User: The target is a BrnT family toxin from Treponema: MPKGELIIDGRFEWWSEKNEANIINHGYSFKEIEAVFDDPYFYEMYDRKHSDESQTRYFGLGCIADKFLALQVSFTEKERIHLITARDATPKEREKYYERLRKIYHKM

The starting nanobody, numbered sequentially like the target, is: QVQLVESGGGLVQAGGSLRLSCAASGYTPGINTFGWFRQAPGKEREGVAAMFTRNGYTLYADSVKGRFTISRDKGKNTVYLQMDSLKPEDTATYYCAAEVTLEGGDWEWQWGQGTQVTVSS

This is the structural model for those sequences.
């Protein structure tokens, strides 16, 4: 699939055709989900299966809209955060997010 | 594998200050949180301070708020705990810890060996 134009928005970037596909497939534009990276409890993990010597890919779990909207995002990061996909977190992913948060607060 | 090495512990008079350092080395693909914990003799290990790596947000135990500060070197895997206005009840072994992501989205805390802080009256 052609990538289209590289869109740069502050510390974020994405290919325009990836953004269009994400709207069609998942219902989110990348612009509207940028705030998920401001969630203090944003939880990221290495995507070993999709990482190689040329790029490191991550999955992230976080919330926006005062924790009403839990999202899973896929991205790489060098100078900017390069958004690849963003979708609703699954119920299992949502439970992991809140379980982790509960355990952090319990330790404190 | 993350390796955590604490330093900076010692003996200090009440009201004094101490700065602990923690050097993190090794493979660290998914550190989401750095933390400082402490354990006094006969007590459970307790959290003291935490820092979330993505945005630098910090949390503190109520007993140390306003006296202790967690910080991190820009571009380095070194975490600090600045301890001011020390009290005898702060006497403990202090541990640096990192919350690492495991394959499958689980997590675990990895720990340093600890450094002793003793606050005398």
């Amino acid at each position: 699939m052609p990538k289209g134009e590289l869109i740069i928005d502050g510390r974020f970037e994405w290919w325009s055709e990836k953004n269009e596909a994400n709207i069609i497939n998942h219902g989110y534009s990348f612009k509207e989900i940028e705030a998920v990276f401001d969630d203090p409890y944003f939880y990221e993990m290495y995507d070993r299966k999709h990482s190689d010597e040329s790029q490191t890919r991550y999955f992230g779990l976080g919330c926006i809209a005062d924790k009403f909207l839990a999202l899973q995002v896929s991205f790489t990061e060098k100078e900017r955060i390069h958004l690849i996909t963003a979708r609703d977190a699954t119920p299992k992913e949502r439970e992991k997010y809140y379980e982790r948060l509960r355990k952090i607060y319990h330790k404190m | 594998q993350v390796q955590l090495v604490e330093s900076g512990g010692g003996l200090v008079q009440a009201g004094g200050s101490l700065r602990l350092s923690c050097a993190a080395s090794g493979y660290t693909p998914g550190i989401n949180t750095f933390g400082w914990f402490r354990q006094a003799p006969g007590k459970e290990r307790e959290g003291v301070a935490a820092m979330f790596t993505r945005n630098g947000y910090t949390l503190y135990a109520d007993s140390v708020k306003g006296r202790f500060t967690i910080s991190r070197d820009k571009g380095k895997n070194t975490v600090y705990l600045q301890m001011d206005s020390l009290k005898p009840e702060d006497t403990a072994t202090y541990y640096c810890a990192a919350e690492v992501t495991l394959e499958g989205g689980d997590w675990e805390w990895q720990w340093g060996q600890g450094t002793q802080v003793t606050v005398s009256s």

Model: All structures and binding outcomes here are predicted, not measured.

User: Does mutating the nanobody's Tyr27 to Met and Phe52 to Val make it a poorer binder?

Model: Yes, it is predicted to be far poorer. Originally, Phe52 in CDR2 rests against target Tyr41 and Ile104, while Tyr27 in CDR1 only grazes target Tyr46. The variant has no reliable binding pose. Losing the Phe52 ring is the likelier cause, though the mutations come together. The start remains the working design.

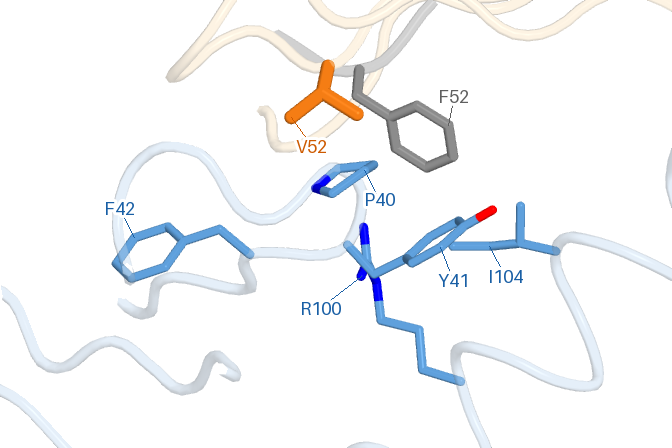
Phe52 to Val near target Tyr41 and Ile104, with the old side chain gray, the new one orange and target residues blue. Dashes in these pictures mark polar contacts in a single prediction; a bond that most other predictions lack is treated as absent in the text.

User: With Asn55 to Leu and Leu102 to Arg, is binding tightened or loosened?

Model: Tightened, by the look of the prediction, and both mutations enter the working design. In CDR2, position 55 trades a hydrogen bond to the target's Asp39 backbone for packing against its Asp38. Nearby, nanobody Arg54 gains contact with target Phe37, and Tyr57 with target Tyr41. Position 102 in CDR3 makes no consistent contact either way, so closer CDR2 packing may be the explanation.

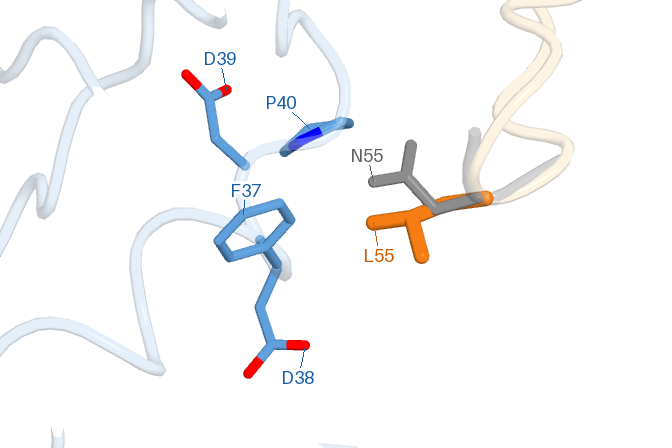
Asn55 to Leu beside target Phe37, Asp38, Asp39 and Pro40.

User: For Phe52 to Ala, which way does binding move?

Model: Sharply downward in the prediction, so Phe52 stays. Alanine removes the ring that lies against target Tyr41 and Ile104, and no credible complex emerges. This single mutation suggests that the ring is a hydrophobic anchor.

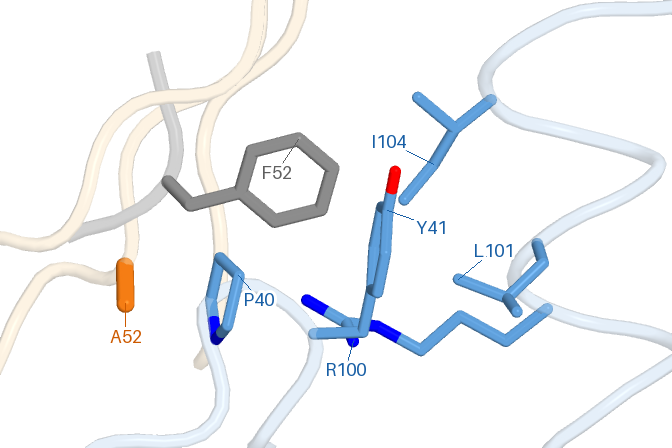
Phe52 to Ala among target Tyr41, Arg100, Leu101 and Ile104.

User: Is the design with Thr33 to Gln and Trp107 to Lys a poorer binder?

Model: Yes, much poorer as modelled, and neither mutation is kept. Thr33 in CDR1 hydrogen-bonds to target Arg100, and Trp107 in CDR3 covers target Tyr43, Lys96, Glu99 and Arg100. The variant cannot be placed with confidence. Lysine puts positive charge near two basic residues, and glutamine may be too long for threonine's bond; either could be responsible.

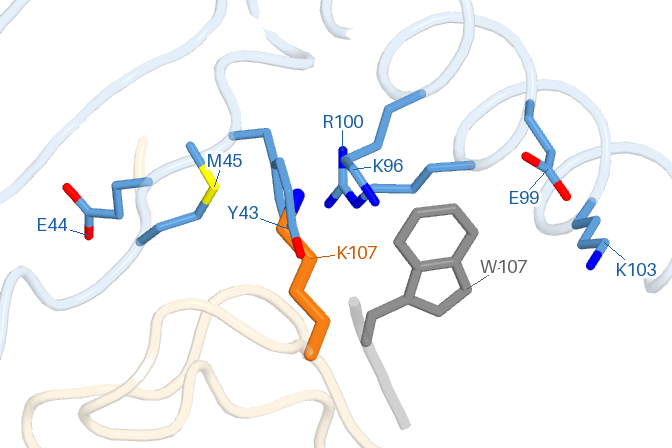
Trp107 to Lys, overlaid on the earlier pose, with target Tyr43, Lys96, Glu99 and Arg100.

User: Do Arg54 to Thr and Leu55 to Met tighten or loosen binding?

Model: They are predicted to loosen it greatly, so both are dropped. Arg54 forms salt bridges with target Glu44 and Glu77, while Leu55 touches target Asp38. The variant lacks a dependable pose, plausibly because short, neutral threonine cannot pair with those acids, though methionine may contribute.

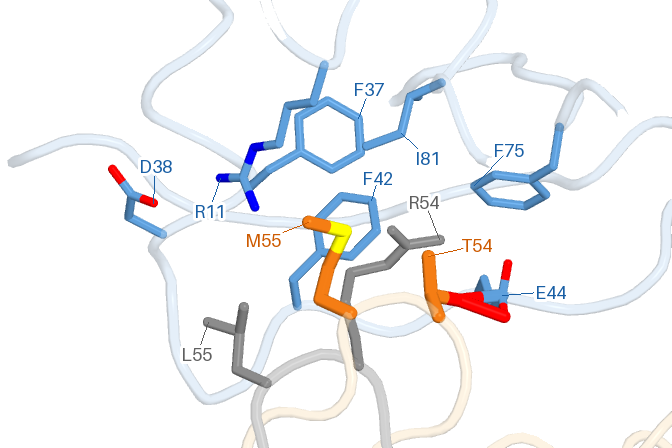
Arg54 to Thr and Leu55 to Met near target Phe37, Asp38, Phe42 and Glu44.

User: What direction does binding take with Tyr27 to Trp and Phe52 to Tyr?

Model: Downward: computed binding deteriorates severely, and the working design stands. Tyr27 has no stable contact to lose, whereas Phe52 sits against target Tyr41 and Ile104. No convincing pose remains. That site may not accommodate even an added hydroxyl, but the bulky tryptophan cannot be excluded.

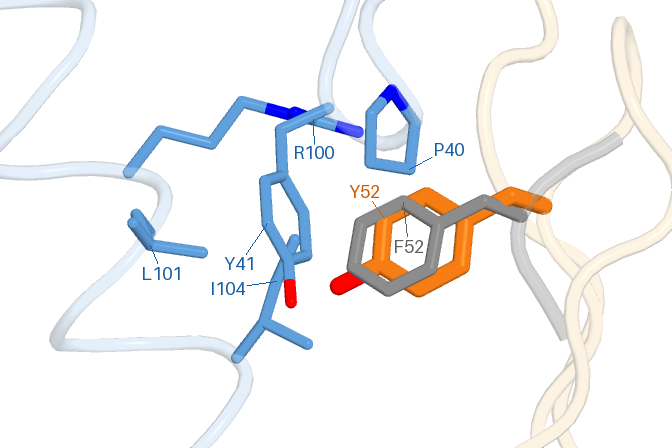
Phe52 to Tyr with target Pro40, Tyr41, Leu101 and Ile104.

User: Is the Gly30 to Thr design a poorer binder?

Model: No, it is a better predicted binder and becomes the working design. Glycine at this CDR1 position makes no lasting contact, while threonine reaches Glu44 on a target strand. Nanobody Ala50 and Leu59 also gain contact with target Met108, and Arg54 with target Phe42. The side chain seems to fill unused space.

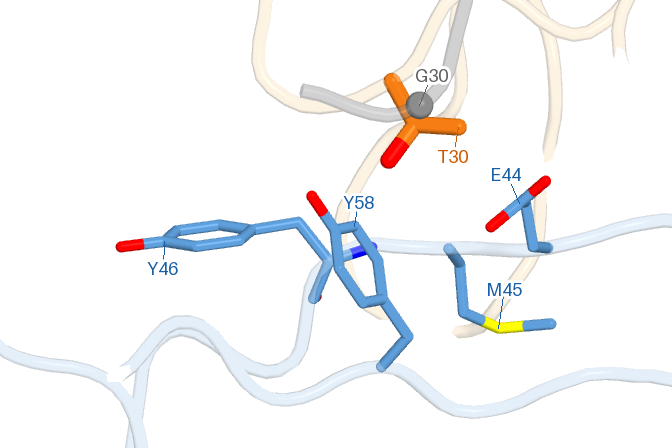
Gly30 to Thr facing target Glu44, Met45, Tyr46 and Tyr58.

User: With Tyr57 to Ser and Gly105 to Ser, is binding tighter or looser?

Model: Looser, according to the prediction, so neither carries forward. Tyr57 in CDR2 lies against target Pro40 and Tyr41, but serine only brushes the proline. In CDR3, Ser105 keeps the backbone hydrogen bond to target Tyr43 and adds contact with target Met45 and Lys96. The missing ring, along with contacts lost elsewhere, may outweigh that gain.

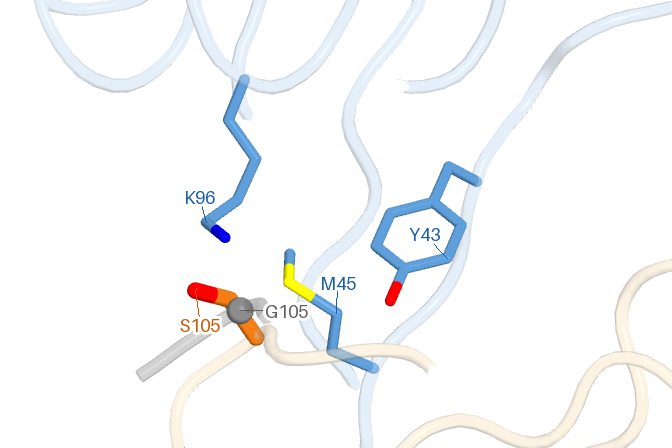
Gly105 to Ser beside target Tyr43, Met45 and Lys96.

User: For Leu55 to Pro with Trp107 to Phe, indicate the direction of any change.

Model: Steeply downward in predicted binding, and both are discarded. Position 55 shifts from target Asp38 to Pro40. Phe107 retains target Glu99 and Arg100 but exchanges Lys96 for Lys103. The backbone hydrogen bond between framework Gly47 and target Lys107 also disappears. Proline's rigidity or the smaller ring could be changing how the nanobody sits.

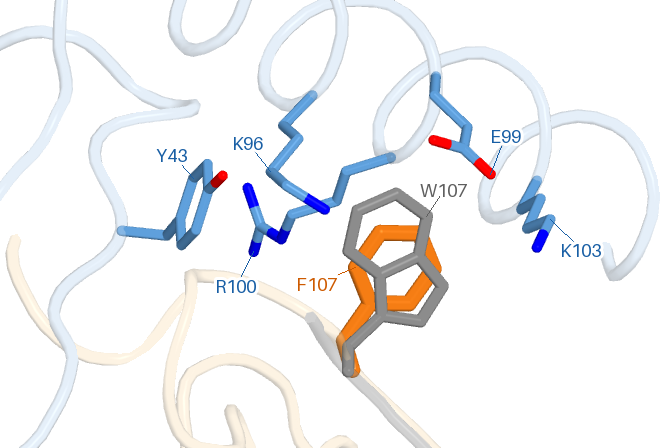
Trp107 to Phe against target Lys96, Glu99, Arg100 and Lys103.

User: Do Asn32 to Phe and Gly105 to Met give a poorer binder?

Model: Yes, a far poorer one is expected, so the working design is unchanged. Asn32 in CDR1 hydrogen-bonds to the backbone of target Glu44, and the Gly105 backbone bonds to target Tyr43. The variant yields no trustworthy pose. Phenylalanine cannot supply asparagine's bond, a likely problem, although methionine's share is unknown.

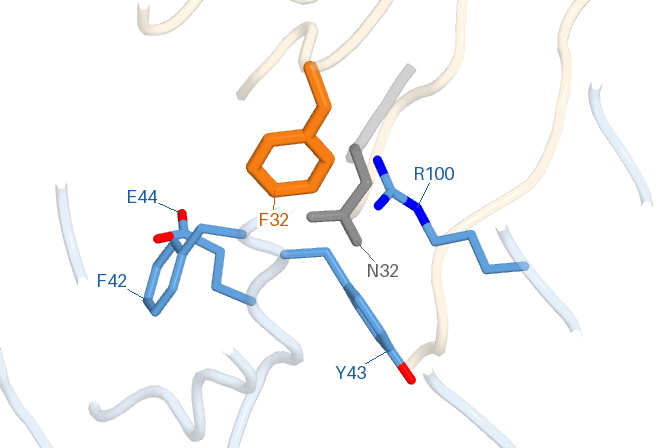
Asn32 to Phe near target Phe42, Tyr43, Glu44 and Arg100.

User: Does Leu59 to Ser tighten or loosen binding?

Model: It loosens modelled binding greatly, so Leu59 stays. This CDR2 leucine contacts target Tyr105 and Met108, whereas serine keeps only the tyrosine. Nanobody Ala50 also loses target Met108, and Trp109 loses target Lys107. A hydrophobic side chain here appears to help hold the target's C-terminal end.

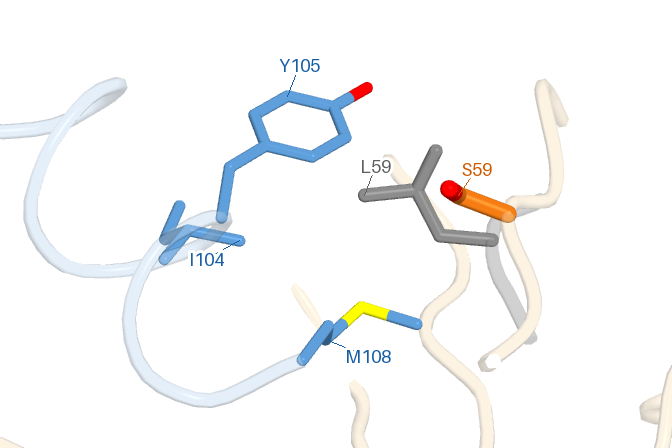
Leu59 to Ser beside target Ile104, Tyr105 and Met108.

User: Which way does binding go with Asn32 to Gln?

Model: Far downward, as predicted from the structure, and Asn32 is retained. Glutamine preserves both the packing on target Tyr43 and Glu44 and the bond to the Glu44 backbone, so local contacts do not explain the drop. Elsewhere, contacts with target Met108 vanish, as does the bond from nanobody Asp106 to target Tyr43. The extra length may displace the nanobody.

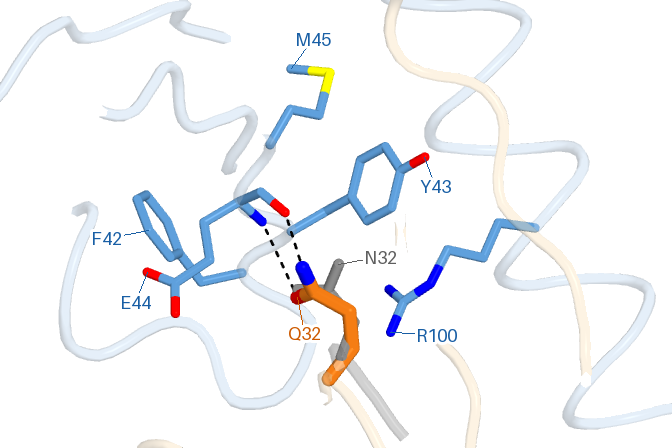
Asn32 to Gln with target Tyr43, Glu44 and Met45.

User: Is the design with Thr30 to Ile and Gly105 to Trp a poorer binder?

Model: No, it is predicted to bind better, and both mutations join the working design. Ile30 extends beyond target Glu44 to Met45, Tyr46 and Tyr58. Trp105 keeps the backbone bond to target Tyr43 and spreads over the target's strand residues Tyr43 to Met45 and Phe59 to Leu61. It also reaches Glu93 and Lys96 on the target's helix, hydrogen-bonding to Glu93. Together they probably bury enough surface to offset a lost salt bridge between nanobody Glu103 and target Arg48.

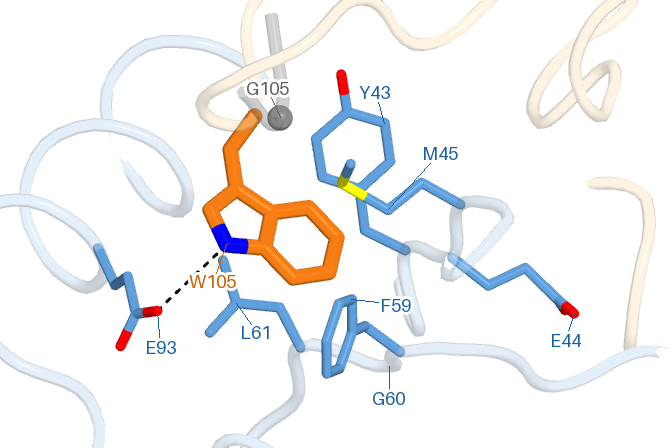
Gly105 to Trp among target Tyr43, Met45, Phe59, Leu61 and Glu93.

User: With Arg54 to Tyr and Glu99 to Leu, is binding tightened or loosened?

Model: Greatly loosened in the prediction, so neither is adopted. Arg54 pairs with target Glu44 and Glu77, and the nanobody's Glu99 in CDR3 pairs with target Arg100. Neutral replacements cannot form these salt bridges, which may be why no reliable complex appears.

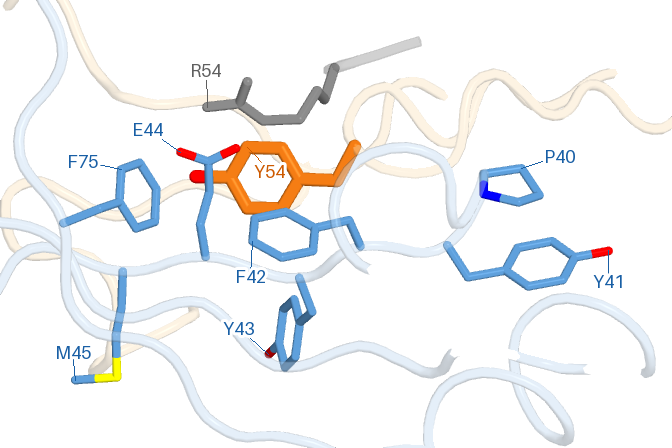
Arg54 to Tyr, overlaid on the earlier pose, with target Phe42, Glu44 and Phe75.

User: For Asp106 to Leu, what is the direction of any change?

Model: There is no clear change in predicted binding, and the working design keeps Asp106. This CDR3 aspartate makes a salt bridge with target Lys96 and a backbone bond to target Tyr43. Leucine merely skims that lysine, but nanobody Trp107 gains contact with it, perhaps compensating.

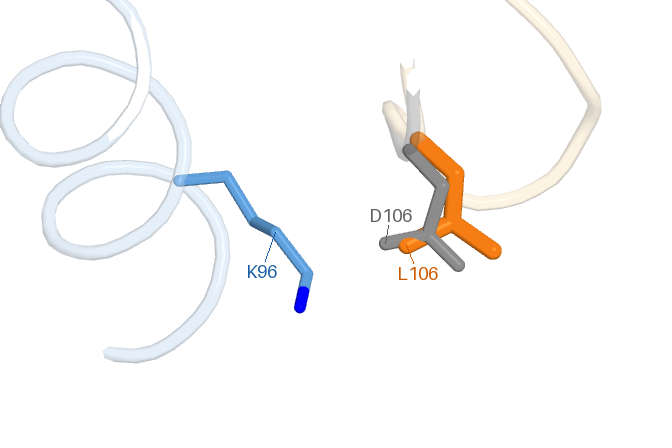
Asp106 to Leu next to target Lys96.

User: Do Leu59 to Tyr and Gly104 to Lys make a poorer binder?

Model: Yes, far poorer by prediction, and both are left behind. Tyr59 gives up target Tyr105 and Met108 for glancing contact with Pro40 and Tyr41, and nanobody Phe52 loses target Arg100 and Leu101. Position 104 in CDR3 hardly touches the target with either residue. Tyrosine may fit leucine's site badly, though lysine's effect is not separated.

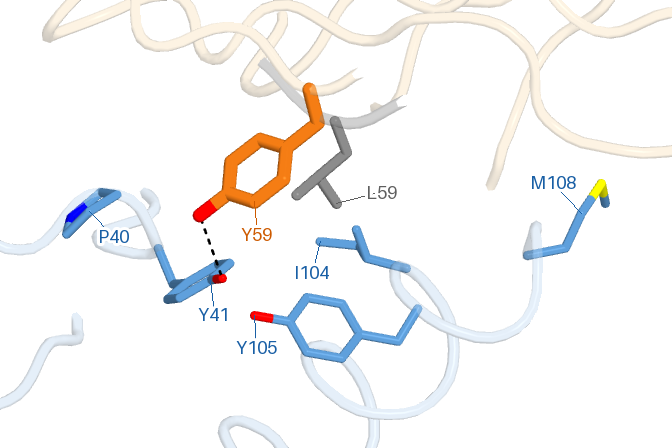
Leu59 to Tyr with target Pro40, Tyr41, Tyr105 and Met108.

User: Is binding tighter or looser with Ile30 to Ser and Leu55 to Pro?

Model: Much looser as computed, so the working design holds. Ser30 keeps target Glu44 but loses Met45, Tyr46 and Tyr58, while Pro55 again moves from target Asp38 to Pro40. Reduced hydrophobic packing and a constrained CDR2 could both contribute.

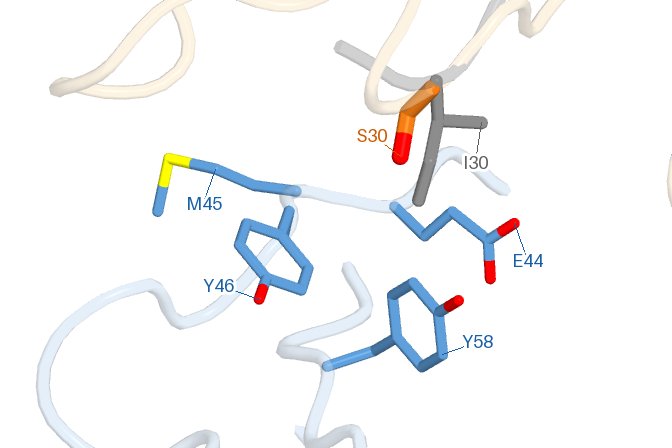
Ile30 to Ser facing target Glu44, Met45, Tyr46 and Tyr58.

User: Which direction does binding take with Glu99 to Val and Trp105 to Phe?

Model: Downward: predicted binding deteriorates, and neither is kept. Val99 still touches target Arg100 but forms no salt bridge, and nanobody Thr33 loses its bond to that arginine. Phe105 preserves the strand packing and adds target Gln72, but loses Glu93 and Lys96. The missing polar interactions probably matter, though the mutations' shares are unclear.

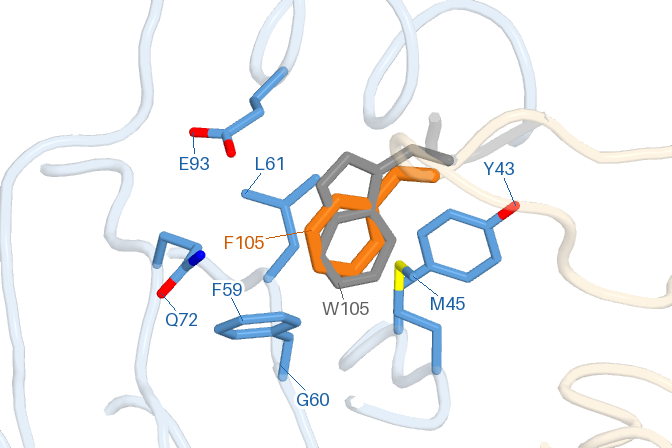
Trp105 to Phe among target Tyr43, Phe59, Leu61, Gln72 and Glu93.

User: Which design is best overall?

Model: The one carrying Gly30 to Ile, Asn55 to Leu, Leu102 to Arg and Gly105 to Trp, which is predicted to bind far better than the start.

Its sequence is: QVQLVESGGGLVQAGGSLRLSCAASGYTPIINTFGWFRQAPGKEREGVAAMFTRLGYTLYADSVKGRFTISRDKGKNTVYLQMDSLKPEDTATYYCAAEVTREGWDWEWQWGQGTQVTVSS

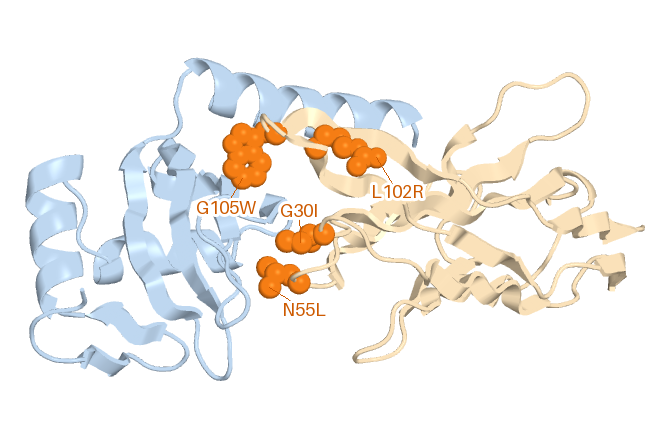
The whole final complex, with the target pale blue, the nanobody pale orange and side chains that differ from the start as orange spheres.

User: What does this target want from a binder?

Model: The predictions favor hydrophobic side chains of particular shapes. On the nanobody, these are Phe52 against target Tyr41 and Ile104, Leu59 against target Tyr105 and Met108, and Ile30 and Trp105 across the target's strands. Leu55, Tyr57 and Trp107 also appear useful to the nanobody, although, as with Ile30 and Trp105, the evidence comes from paired mutations.

Around that packing, they favor matched polar groups: a short Asn32 bonding to the target's backbone, a positive Arg54 for target Glu44 and Glu77, and Thr33 with an acidic Glu99 for target Arg100. The salt bridges from nanobody Glu103 and Asp106 seem more dispensable.

They disfavor shrinking Phe52, lengthening Asn32 or putting serine at 59. Paired mutations also argue, less directly, against tyrosine at 52 or 59, proline at 55, and removing the charge at 54 or 99.